The target is a nuclear transport factor 2 family protein from Bacteroidota.

Target sequence: MRNLILFICGFFGMLATQAQSQPTEQAIMEPVVRLFTGMNKGDSAMVHSAFANEITMATVTRDKAGNVVVRRENSLAGFLKAIATPRPEPLSEPIWNTKIEVDGNFAQVWTDYAFYVGKKFSHCGVDAFQLVNTGSGWKIIHLADTRRTTDCNVPTSVSDQFK

Starting nanobody, numbered sequentially along the chain: EVQLVESGGGVVQPGGSLRLSCAASGFTISSSGMYWYRQAAGIERELIASIFSSGSTDYVDSVKGRFTISRDNSENTMYLQMNSLRAEDTGLYYCAAIQPPLKGGVLVPGKEYWGQGTLVTVSS

This is the structural model for those sequences.
Amino acid sequence: MRNLILFICGFFGMLATQAQSQPTEQAIMEPVVRLFTGMNKGDSAMVHSAFANEITMATVTRDKAGNVVVRRENSLAGFLKAIATPRPEPLSEPIWNTKIEVDGNFAQVWTDYAFYVGKKFSHCGVDAFQLVNTGSGWKIIHLADTRRTTDCNVPTSVSDQFK
Amino acid sequence: EVQLVESGGGVVQPGGSLRLSCAASGFTISSSGMYWYRQAAGIERELIASIFSSGSTDYVDSVKGRFTISRDNSENTMYLQMNSLRAEDTGLYYCAAIQPPLKGGVLVPGKEYWGQGTLVTVSS
């Protein structure tokens, strides 16, 4: 009877489970970090490295009449060209309230974001990522975002960096 | 203070081999992605090889099968083994790291760290 209790306590191979979950979430976030860092620095190669070869993107907004507008892209070419184009002010996309869901080689990342051109606030919303791991690391296969200028709830710790 | 120091560049004939090293200090290399870039004269820096925190690797097509990125966590050093070198591989080779700074529980754009570069010349 006492050997059974020690056996259960000795089964803290749960340490392996705990360690595995932390490295996995870090690995999933690495391409997301490369995307935002490359955008900030104008490094289109770094941005490109965050994505799989075949990707889709969508942006969901409202027009002035209040209609939902969805813009879709199935190529990075225009985005990468925009990143590579020199500009006077860096682009910054801080995120917060990030949630990660994982099923094997598939992951989703849902996060609040704000977008700044230099120090000027532009818009906020949610970024929603779908990622896969095919042996060459985690890569983004789909990126959707929403855009608005109100109800942003940007944390003070974020907005203070842009004053 | 984070520092990255490349070494191992030199002059080699076409078809030859070189091994580049990137010694890191001020952080643990397994805690982030590490990258090799190269810059030929008059051309923008290009990413050529990546090793992620997981240990997974990725390469651009022009170096696949010829170059191997690796790391030794006990020496806190990343490597690039370059085989079957060609004249177009000539350039300045940089190692880089991106570390995500967390401020008050939020993620901002990552901080880039770069080495000084090591020159590789492939000439007959």
């Amino acid at each position: 009877m006492r050997n059974l209790i020690l056996f259960i306590c000795g089964f803290f191979g749960m340490l392996a489970t705990q360690a595995q979950s932390q490295p996995t979430e870090q690995a999933i976030m690495e391409p997301v970090v490369r995307l935002f860092t490359g955008m900030n620095k104008g490094d289109s190669a770094m941005v490109h490295s965050a994505f799989a070869n075949e990707i889709t993107m969508a942006t969901v907004t409202r027009d002035k009449a209040g209609n939902v507008v969805v813009r879709r892209e199935n190529s990075l070419a225009g985005f990468l060209k925009a990143i590579a184009t020199p500009r006077p002010e860096p682009l910054s996309e801080p995120i917060w309230n990030t949630k990660i869901e994982v099923d094997g080689n598939f992951a989703q990342v849902w996060t609040d974001y704000a977008f700044y051109v230099g120090k000027k606030f532009s818009h906020c919303g949610v970024d929603a990522f779908q990622l896969v791991n095919t042996g060459s690391g985690w890569k983004i296969i789909h990126l959707a975002d929403t855009r608005r200028t109100t109800d942003c709830n940007v944390p003070t710790s974020v907005s203070d960096q842009f004053k | 203070e984070v520092q990255l120091v490349e070494s191992g560049g030199g002059v080699v004939q076409p078809g030859g081999s070189l091994r580049l090293s990137c010694a890191a200090s001020g952080f643990t290399i397994s805690s982030s992605g590490m990258y090799w870039y190269r810059q030929a004269a008059g051309i923008e820096r290009e990413l050529i090889a990546s090793i992620f925190s997981s240990g997974s690797t990725d390469y651009v097509d022009s170096v696949k099968g010829r170059f191997t990125i690796s790391r030794d966590n006990s020496e806190n050093t990343m490597y690039l083994q370059m085989n079957s070198l060609r004249a177009e591989d000539t350039g300045l080779y940089y190692c880089a790291a991106i570390q995500p700074p967390l401020k008050g529980g939020v993620l901002v754009p990552g901080k880039e760290y770069w080495g000084q570069g090591t020159l590789v010349t492939v000439s007959s």

Every verdict on binding here is computed from a predicted structure of the complex, so neither structures nor outcomes are measured.

The first mutant, F52T/L107I, ranks lower than the starting nanobody, which remains the baseline. Before the swaps, binder F52 in CDR2 rests against target R34 and G137, while L107 in CDR3 lies against target I95 and shares a backbone hydrogen bond with it. Threonine gives up the aromatic ring, and isoleucine moves a branch next to that paired backbone. The mutant has no reliably predicted binding mode, so its contacts cannot tell us which change matters.

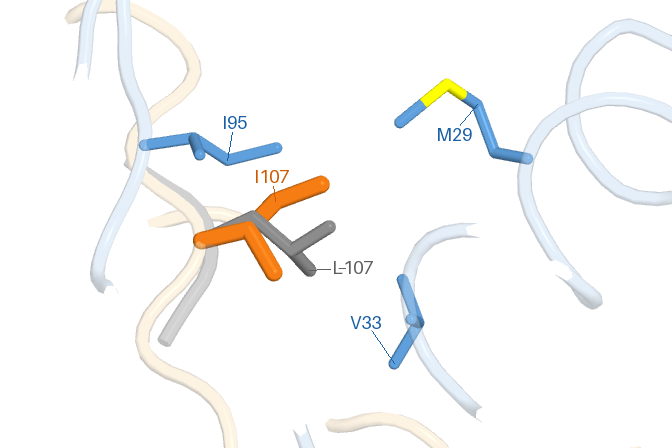
Binder swap L107I, with the old side chain in gray, the new one in orange, and target M29, V33 and I95 in blue. Dashes in these pictures mark polar contacts in a single prediction; the text follows the consensus of the predictions, so the two can differ.

S54E is predicted to bind better and becomes the baseline. This CDR2 serine has no consistent partner, whereas the longer glutamate reaches target A27, and binder I98 also picks up target V33. The new carboxylate sits near target E30, which should be repulsive, so the added packing presumably outweighs that cost.

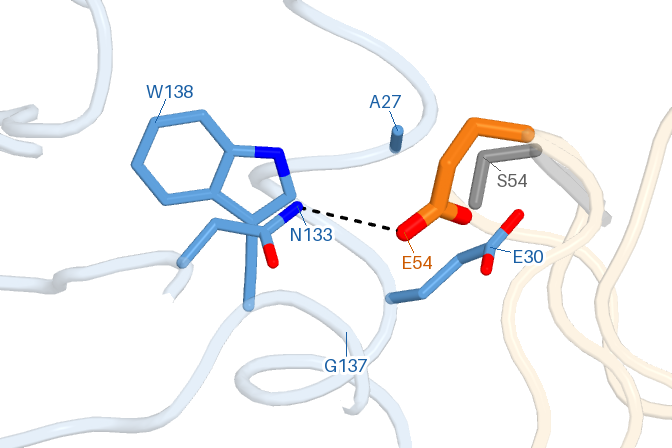
S54E with target A27, E30, N133, G137 and W138.

With Y35W/E112D, predicted binding is sharply reduced. In CDR3, the shorter aspartate turns a packing contact with target K41 into a salt bridge, which looks favorable. In CDR1, however, tyrosine lies against target R34, while tryptophan only grazes target M46. Binder F52, E54 and I98 also lose target G137, A27 and M46, respectively. The bulkier ring may unsettle this whole patch, although the two swaps are not tested separately.

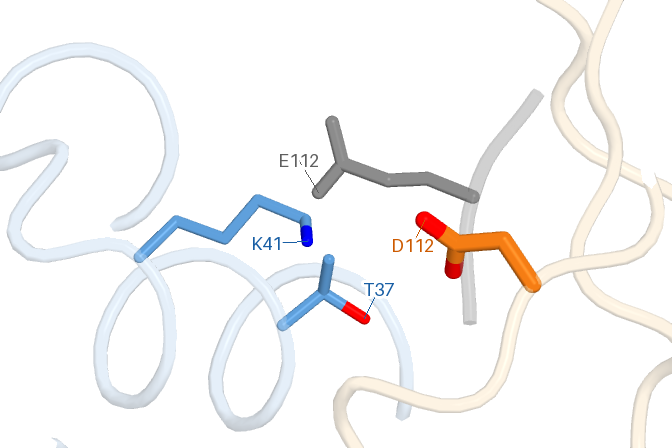
E112D beside target T37 and K41.

F52T on its own ranks below the baseline. Phenylalanine covers target R34 and G137, but threonine makes only glancing contact with target E30 and R34. Gains elsewhere, including a salt bridge from binder E112 to target K41, do not make up the difference. A broad ring suits the long side chain of an arginine and the exposed backbone of a glycine, and threonine is probably too small to span them.

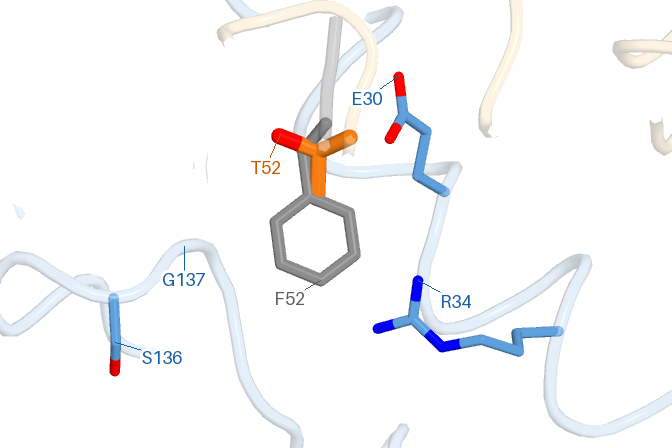
F52T with target E30, R34, S136 and G137.

Y35R/S53I is expected to be a much weaker binder, and it cannot be placed on the target with any certainty. In the baseline, binder Y35 leans on target R34, and S53 in CDR2 hydrogen-bonds to target E30 through both backbone and side chain. Arginine would bring a positive charge up against another, and isoleucine has no hydroxyl to offer the carboxylate. Either could account for the drop.

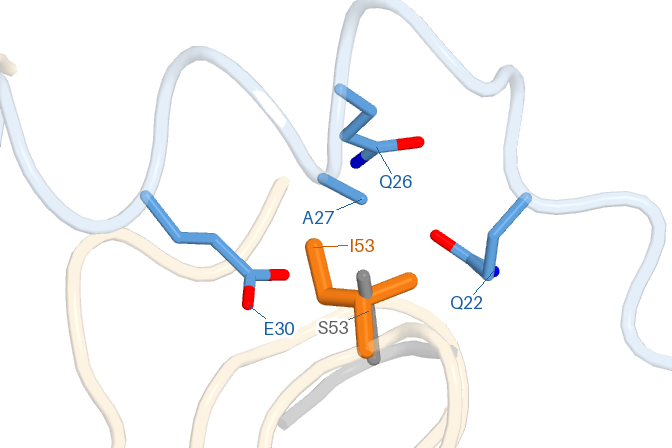
S53I, laid onto the baseline pose, with target Q22, Q26, A27 and E30.

F52V ranks far lower than the baseline. Like threonine, valine merely brushes target E30 and R34 and gives up the ring's packing on R34 and G137. The backbone of binder G110 also loses a hydrogen bond to target K41. Since valine is nonpolar, hydrophobicity alone seems insufficient here, and the reach and flat shape of phenylalanine are likely what count.

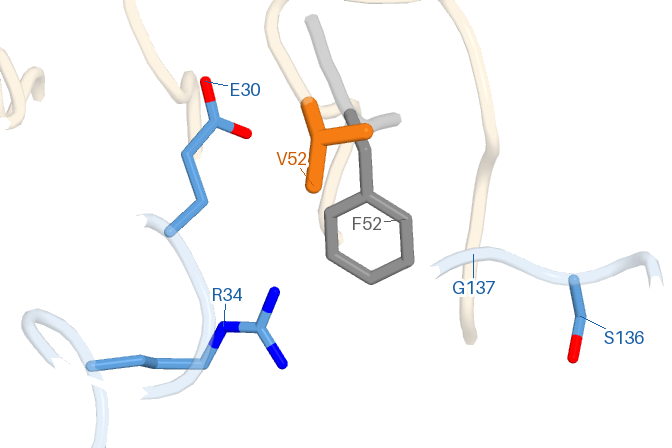
F52V near target E30, R34, S136 and G137.

The CDR3 swap Q99W is predicted to bind much worse. Glutamine only skims target V33, and tryptophan finds no lasting contact at all. Farther along the loop, binder L107 and P109 gain target F36 and N40, while G110 loses its backbone hydrogen bond to target K41. The direct contacts do not explain so large a loss, which may instead reflect a change in how the loop sits.

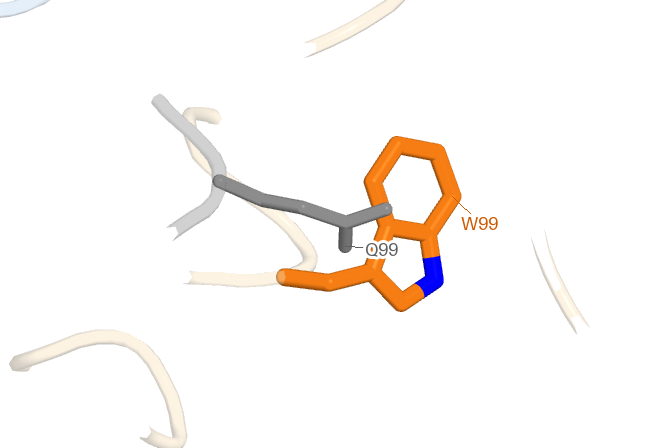
Q99W, with the old binder laid onto the new pose and no target residue near enough to draw.

Q99M reduces predicted binding as well. Methionine gives up glutamine's faint touch on target V33 and gains no steady partner. The surrounding contacts reshuffle: binder V106 gains target V158, and G110 and E112 gain target T37, but I98, V108 and P109 lose target V33, F162 and P94. Taken together, the two substitutions suggest that the polar glutamine supports CDR3 indirectly, in a way these hydrophobic residues do not.

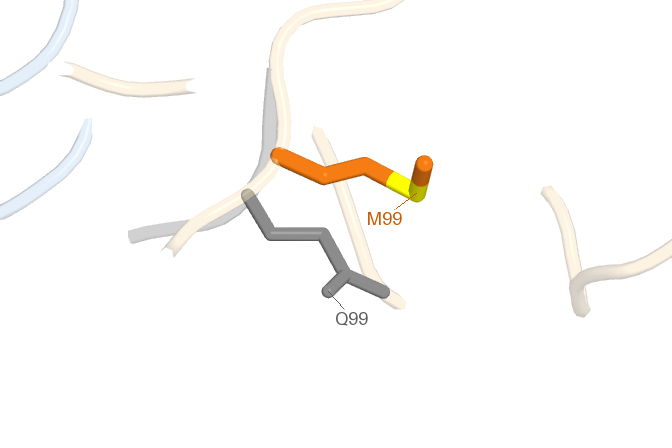
Q99M, with no target residue close enough to be shown.

S53T/L107I probably ranks lower, so the baseline stays. Threonine keeps both of serine's hydrogen bonds to target E30 and adds some packing there. Isoleucine preserves the backbone pairing and packing with target I95, but lacks the contact that leucine makes with target V33 in this baseline. Binder I98, V108 and P109 each shed a contact too. A looser CDR3 is a plausible cause, though neither swap can be singled out.

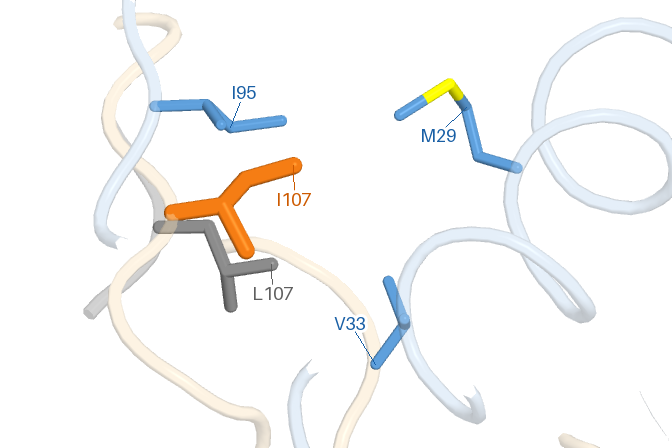
L107I among target M29, V33 and I95.

Predicted binding improves with S31R/V108Y, and both swaps join S54E in the baseline. In CDR1, arginine simply retains serine's backbone hydrogen bond to target Q26. In CDR3, valine sits against target V158, Q161 and F162; tyrosine keeps Q161, extends to P94 and hydrogen-bonds to the backbone of S157. Nearby, binder P100 and V106 gain target V33 and V158, while a few other loop contacts fall away. A ring tipped with a hydroxyl can pack and hydrogen-bond at once, which is an appealing explanation, but the gain belongs to the pair.

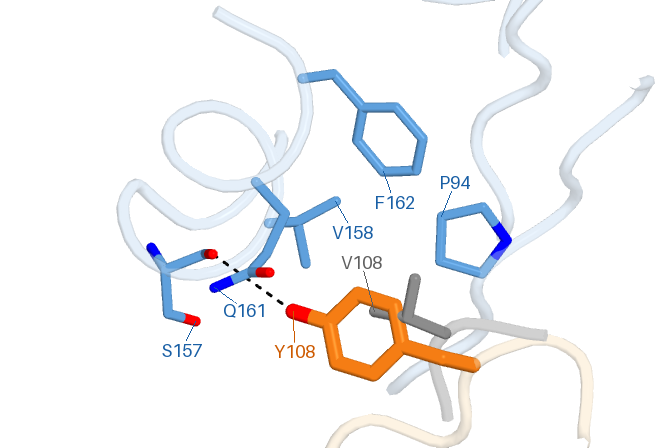
V108Y with target P94, S157, V158, Q161 and F162.

Y35E/G110L ranks far below the new baseline and yields no trustworthy model of the complex. Binder Y35 normally contacts target R34 and M46, and although glutamate might pair with the arginine, it cannot supply the ring's surface. G110 in CDR3 brings its backbone close enough to hydrogen-bond to target T37, so a leucine there could crowd the helix or restrict the loop. Both explanations remain conjecture.

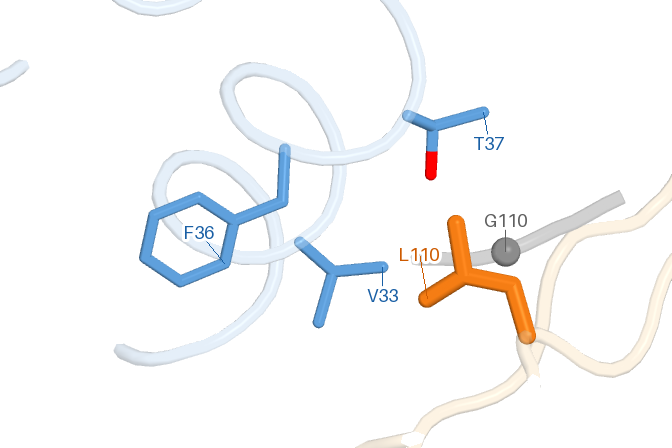
G110L alongside target V33, F36 and T37.

For S32D/F52W, predicted binding is greatly reduced, again without a dependable placement. Binder S32 in CDR1 lies at the fringe of target Q26 and E30, where aspartate would put one acid near another. F52 fits against target R34, S136 and G137, and tryptophan may be too large for that space. Because the swaps come together, this does not establish that a larger ring is harmful by itself.

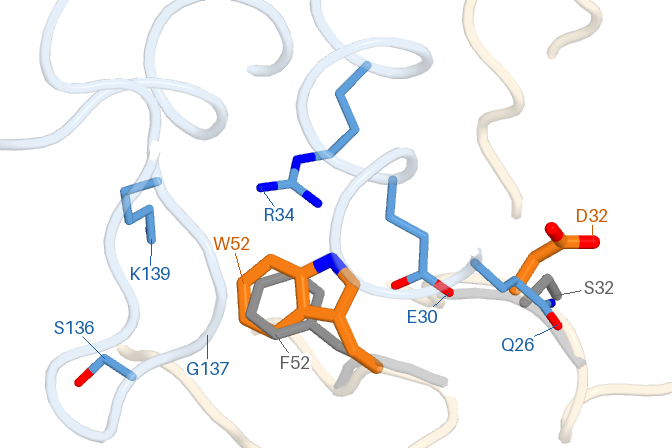
F52W and S32D, laid onto the baseline pose, with target Q26, E30, R34, S136, G137 and K139.

I98V/Y108P, with both swaps in CDR3, is expected to be a far weaker binder. Valine, one carbon smaller than isoleucine, holds on to target T37 and M46 but no longer reaches R34. Proline keeps only target Q161, forfeiting tyrosine's contact with P94 and its hydrogen bond to S157. Binder Y35 also loses target M46. Both sites thus offer less surface, and proline may additionally strain the loop.

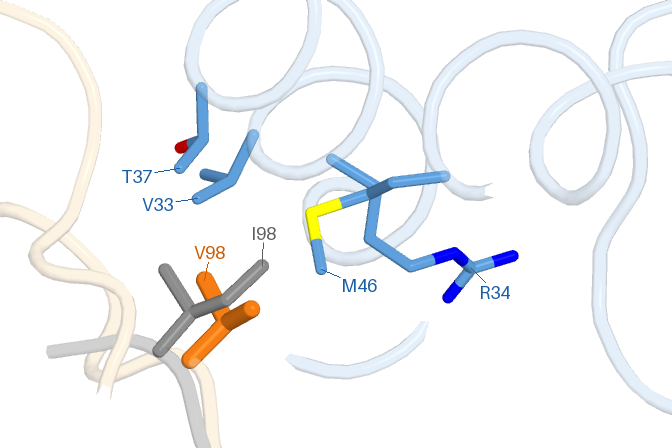
I98V with target V33, R34, T37 and M46.

F52E/E54R ranks much lower, and its position on the target is unresolved. On paper, E54R is attractive, since the glutamate resting on target A27 is close to the like-charged E30. But F52E replaces the ring that covers target R34, S136 and G137 with a flexible acid. Loss of that packing would fit the single swaps at position 52, and it leaves the worth of arginine at 54 unknown.

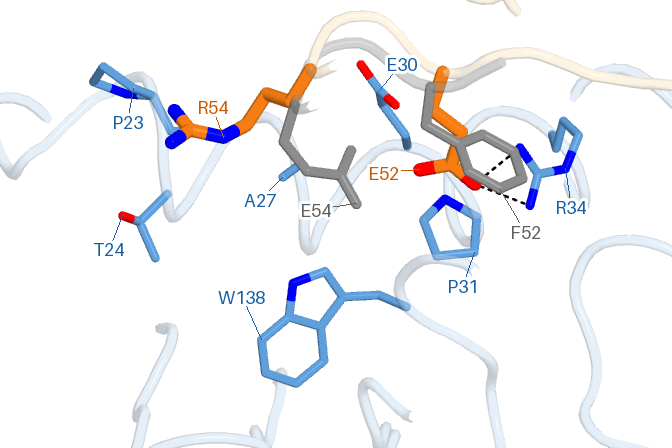
F52E and E54R with nearby target residues, including A27, E30, R34 and W138.

F52T/I98L is predicted to bind far worse. Threonine leaves the target's R34, S136 and G137 patch and scarcely meets E30. Leucine at 98 keeps target R34 and T37 but trades M46 for V33, and binder Y35 lets go of M46 too. A new hydrogen bond from binder E54 to the backbone of target T24 does not compensate. F52T is already unfavorable alone in an earlier baseline, and thinner packing around target M46 may add to the damage.

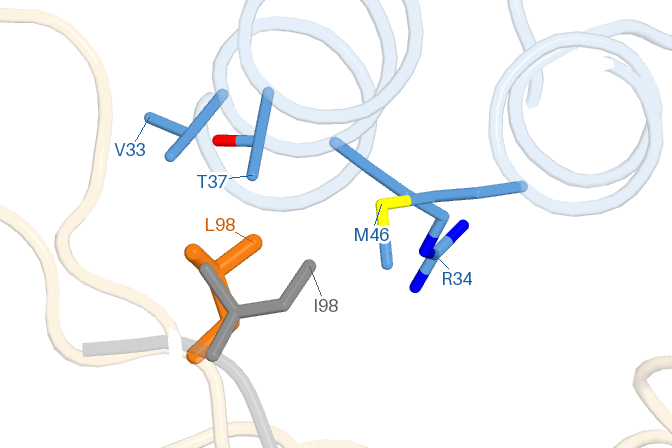
I98L among target V33, R34, T37 and M46.

S56G ranks lower than the baseline. This CDR2 serine hydrogen-bonds to the backbone of target G137, whereas glycine, having no side chain, only skirts the target loop from G135 to G137. Binder D58 also loses its packing on target S136, though F52 gains target K139. The hydroxyl probably helps pin the two loops together.

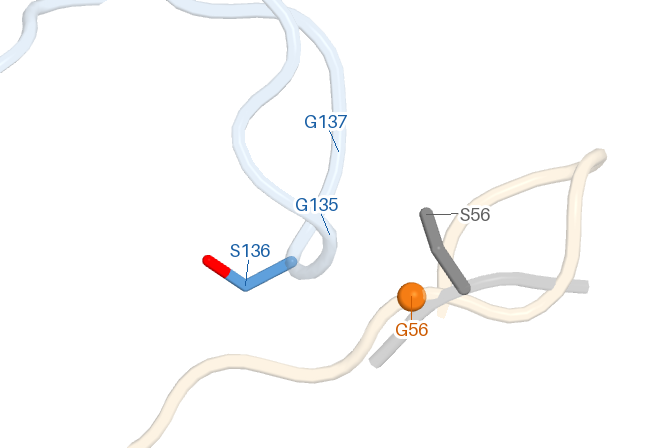
S56G next to target G135, S136 and G137.

The best design overall is S31R/S54E/V108Y, which ranks far higher than the starting nanobody and has a confidently predicted interface.

Final sequence: EVQLVESGGGVVQPGGSLRLSCAASGFTISRSGMYWYRQAAGIERELIASIFSEGSTDYVDSVKGRFTISRDNSENTMYLQMNSLRAEDTGLYYCAAIQPPLKGGVLYPGKEYWGQGTLVTVSS

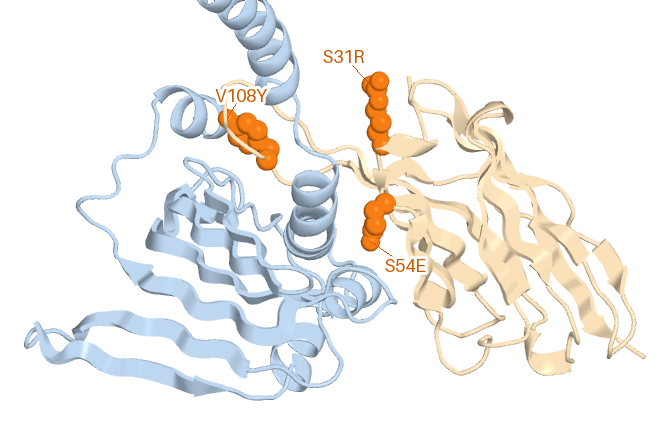
The whole final complex, with the target in pale blue, the binder in pale orange and the side chains of S31R/S54E/V108Y as orange spheres.

The predictions favor a binder that covers the target's helical face around R34, T37 and M46 with well-fitted aromatic and aliphatic side chains: Y35, F52 and I98. The evidence is firmest for phenylalanine at 52, since the other two are changed only in pairs. Around this core, CDR2 does best with small hydroxyl residues, S53 for target E30 and S56 for the backbone of target G137, and with the longer glutamate at 54 reaching target A27. The salt bridge from binder D58 to target K139 and the hydrogen bond from framework Y37 to target D43 are present at both start and finish, but are not tested.

In CDR3, the favored arrangement has L107 paired with the backbone of target I95, glycine at 110 against target T37, and tyrosine at 108 spanning target P94, S157 and Q161, accompanied by R31 in CDR1. Glutamine is preferred at 99 despite making almost no contact.

The predictions argue against small side chains at binder position 52, large hydrophobic ones at 99, and removing the serine at 56. More tentatively, they disfavor replacing Y35, shrinking or reshaping I98, putting proline at 108 and adding bulk at 110. A new salt bridge or hydrogen bond elsewhere does not rescue the mutants that give up aromatic packing on target R34.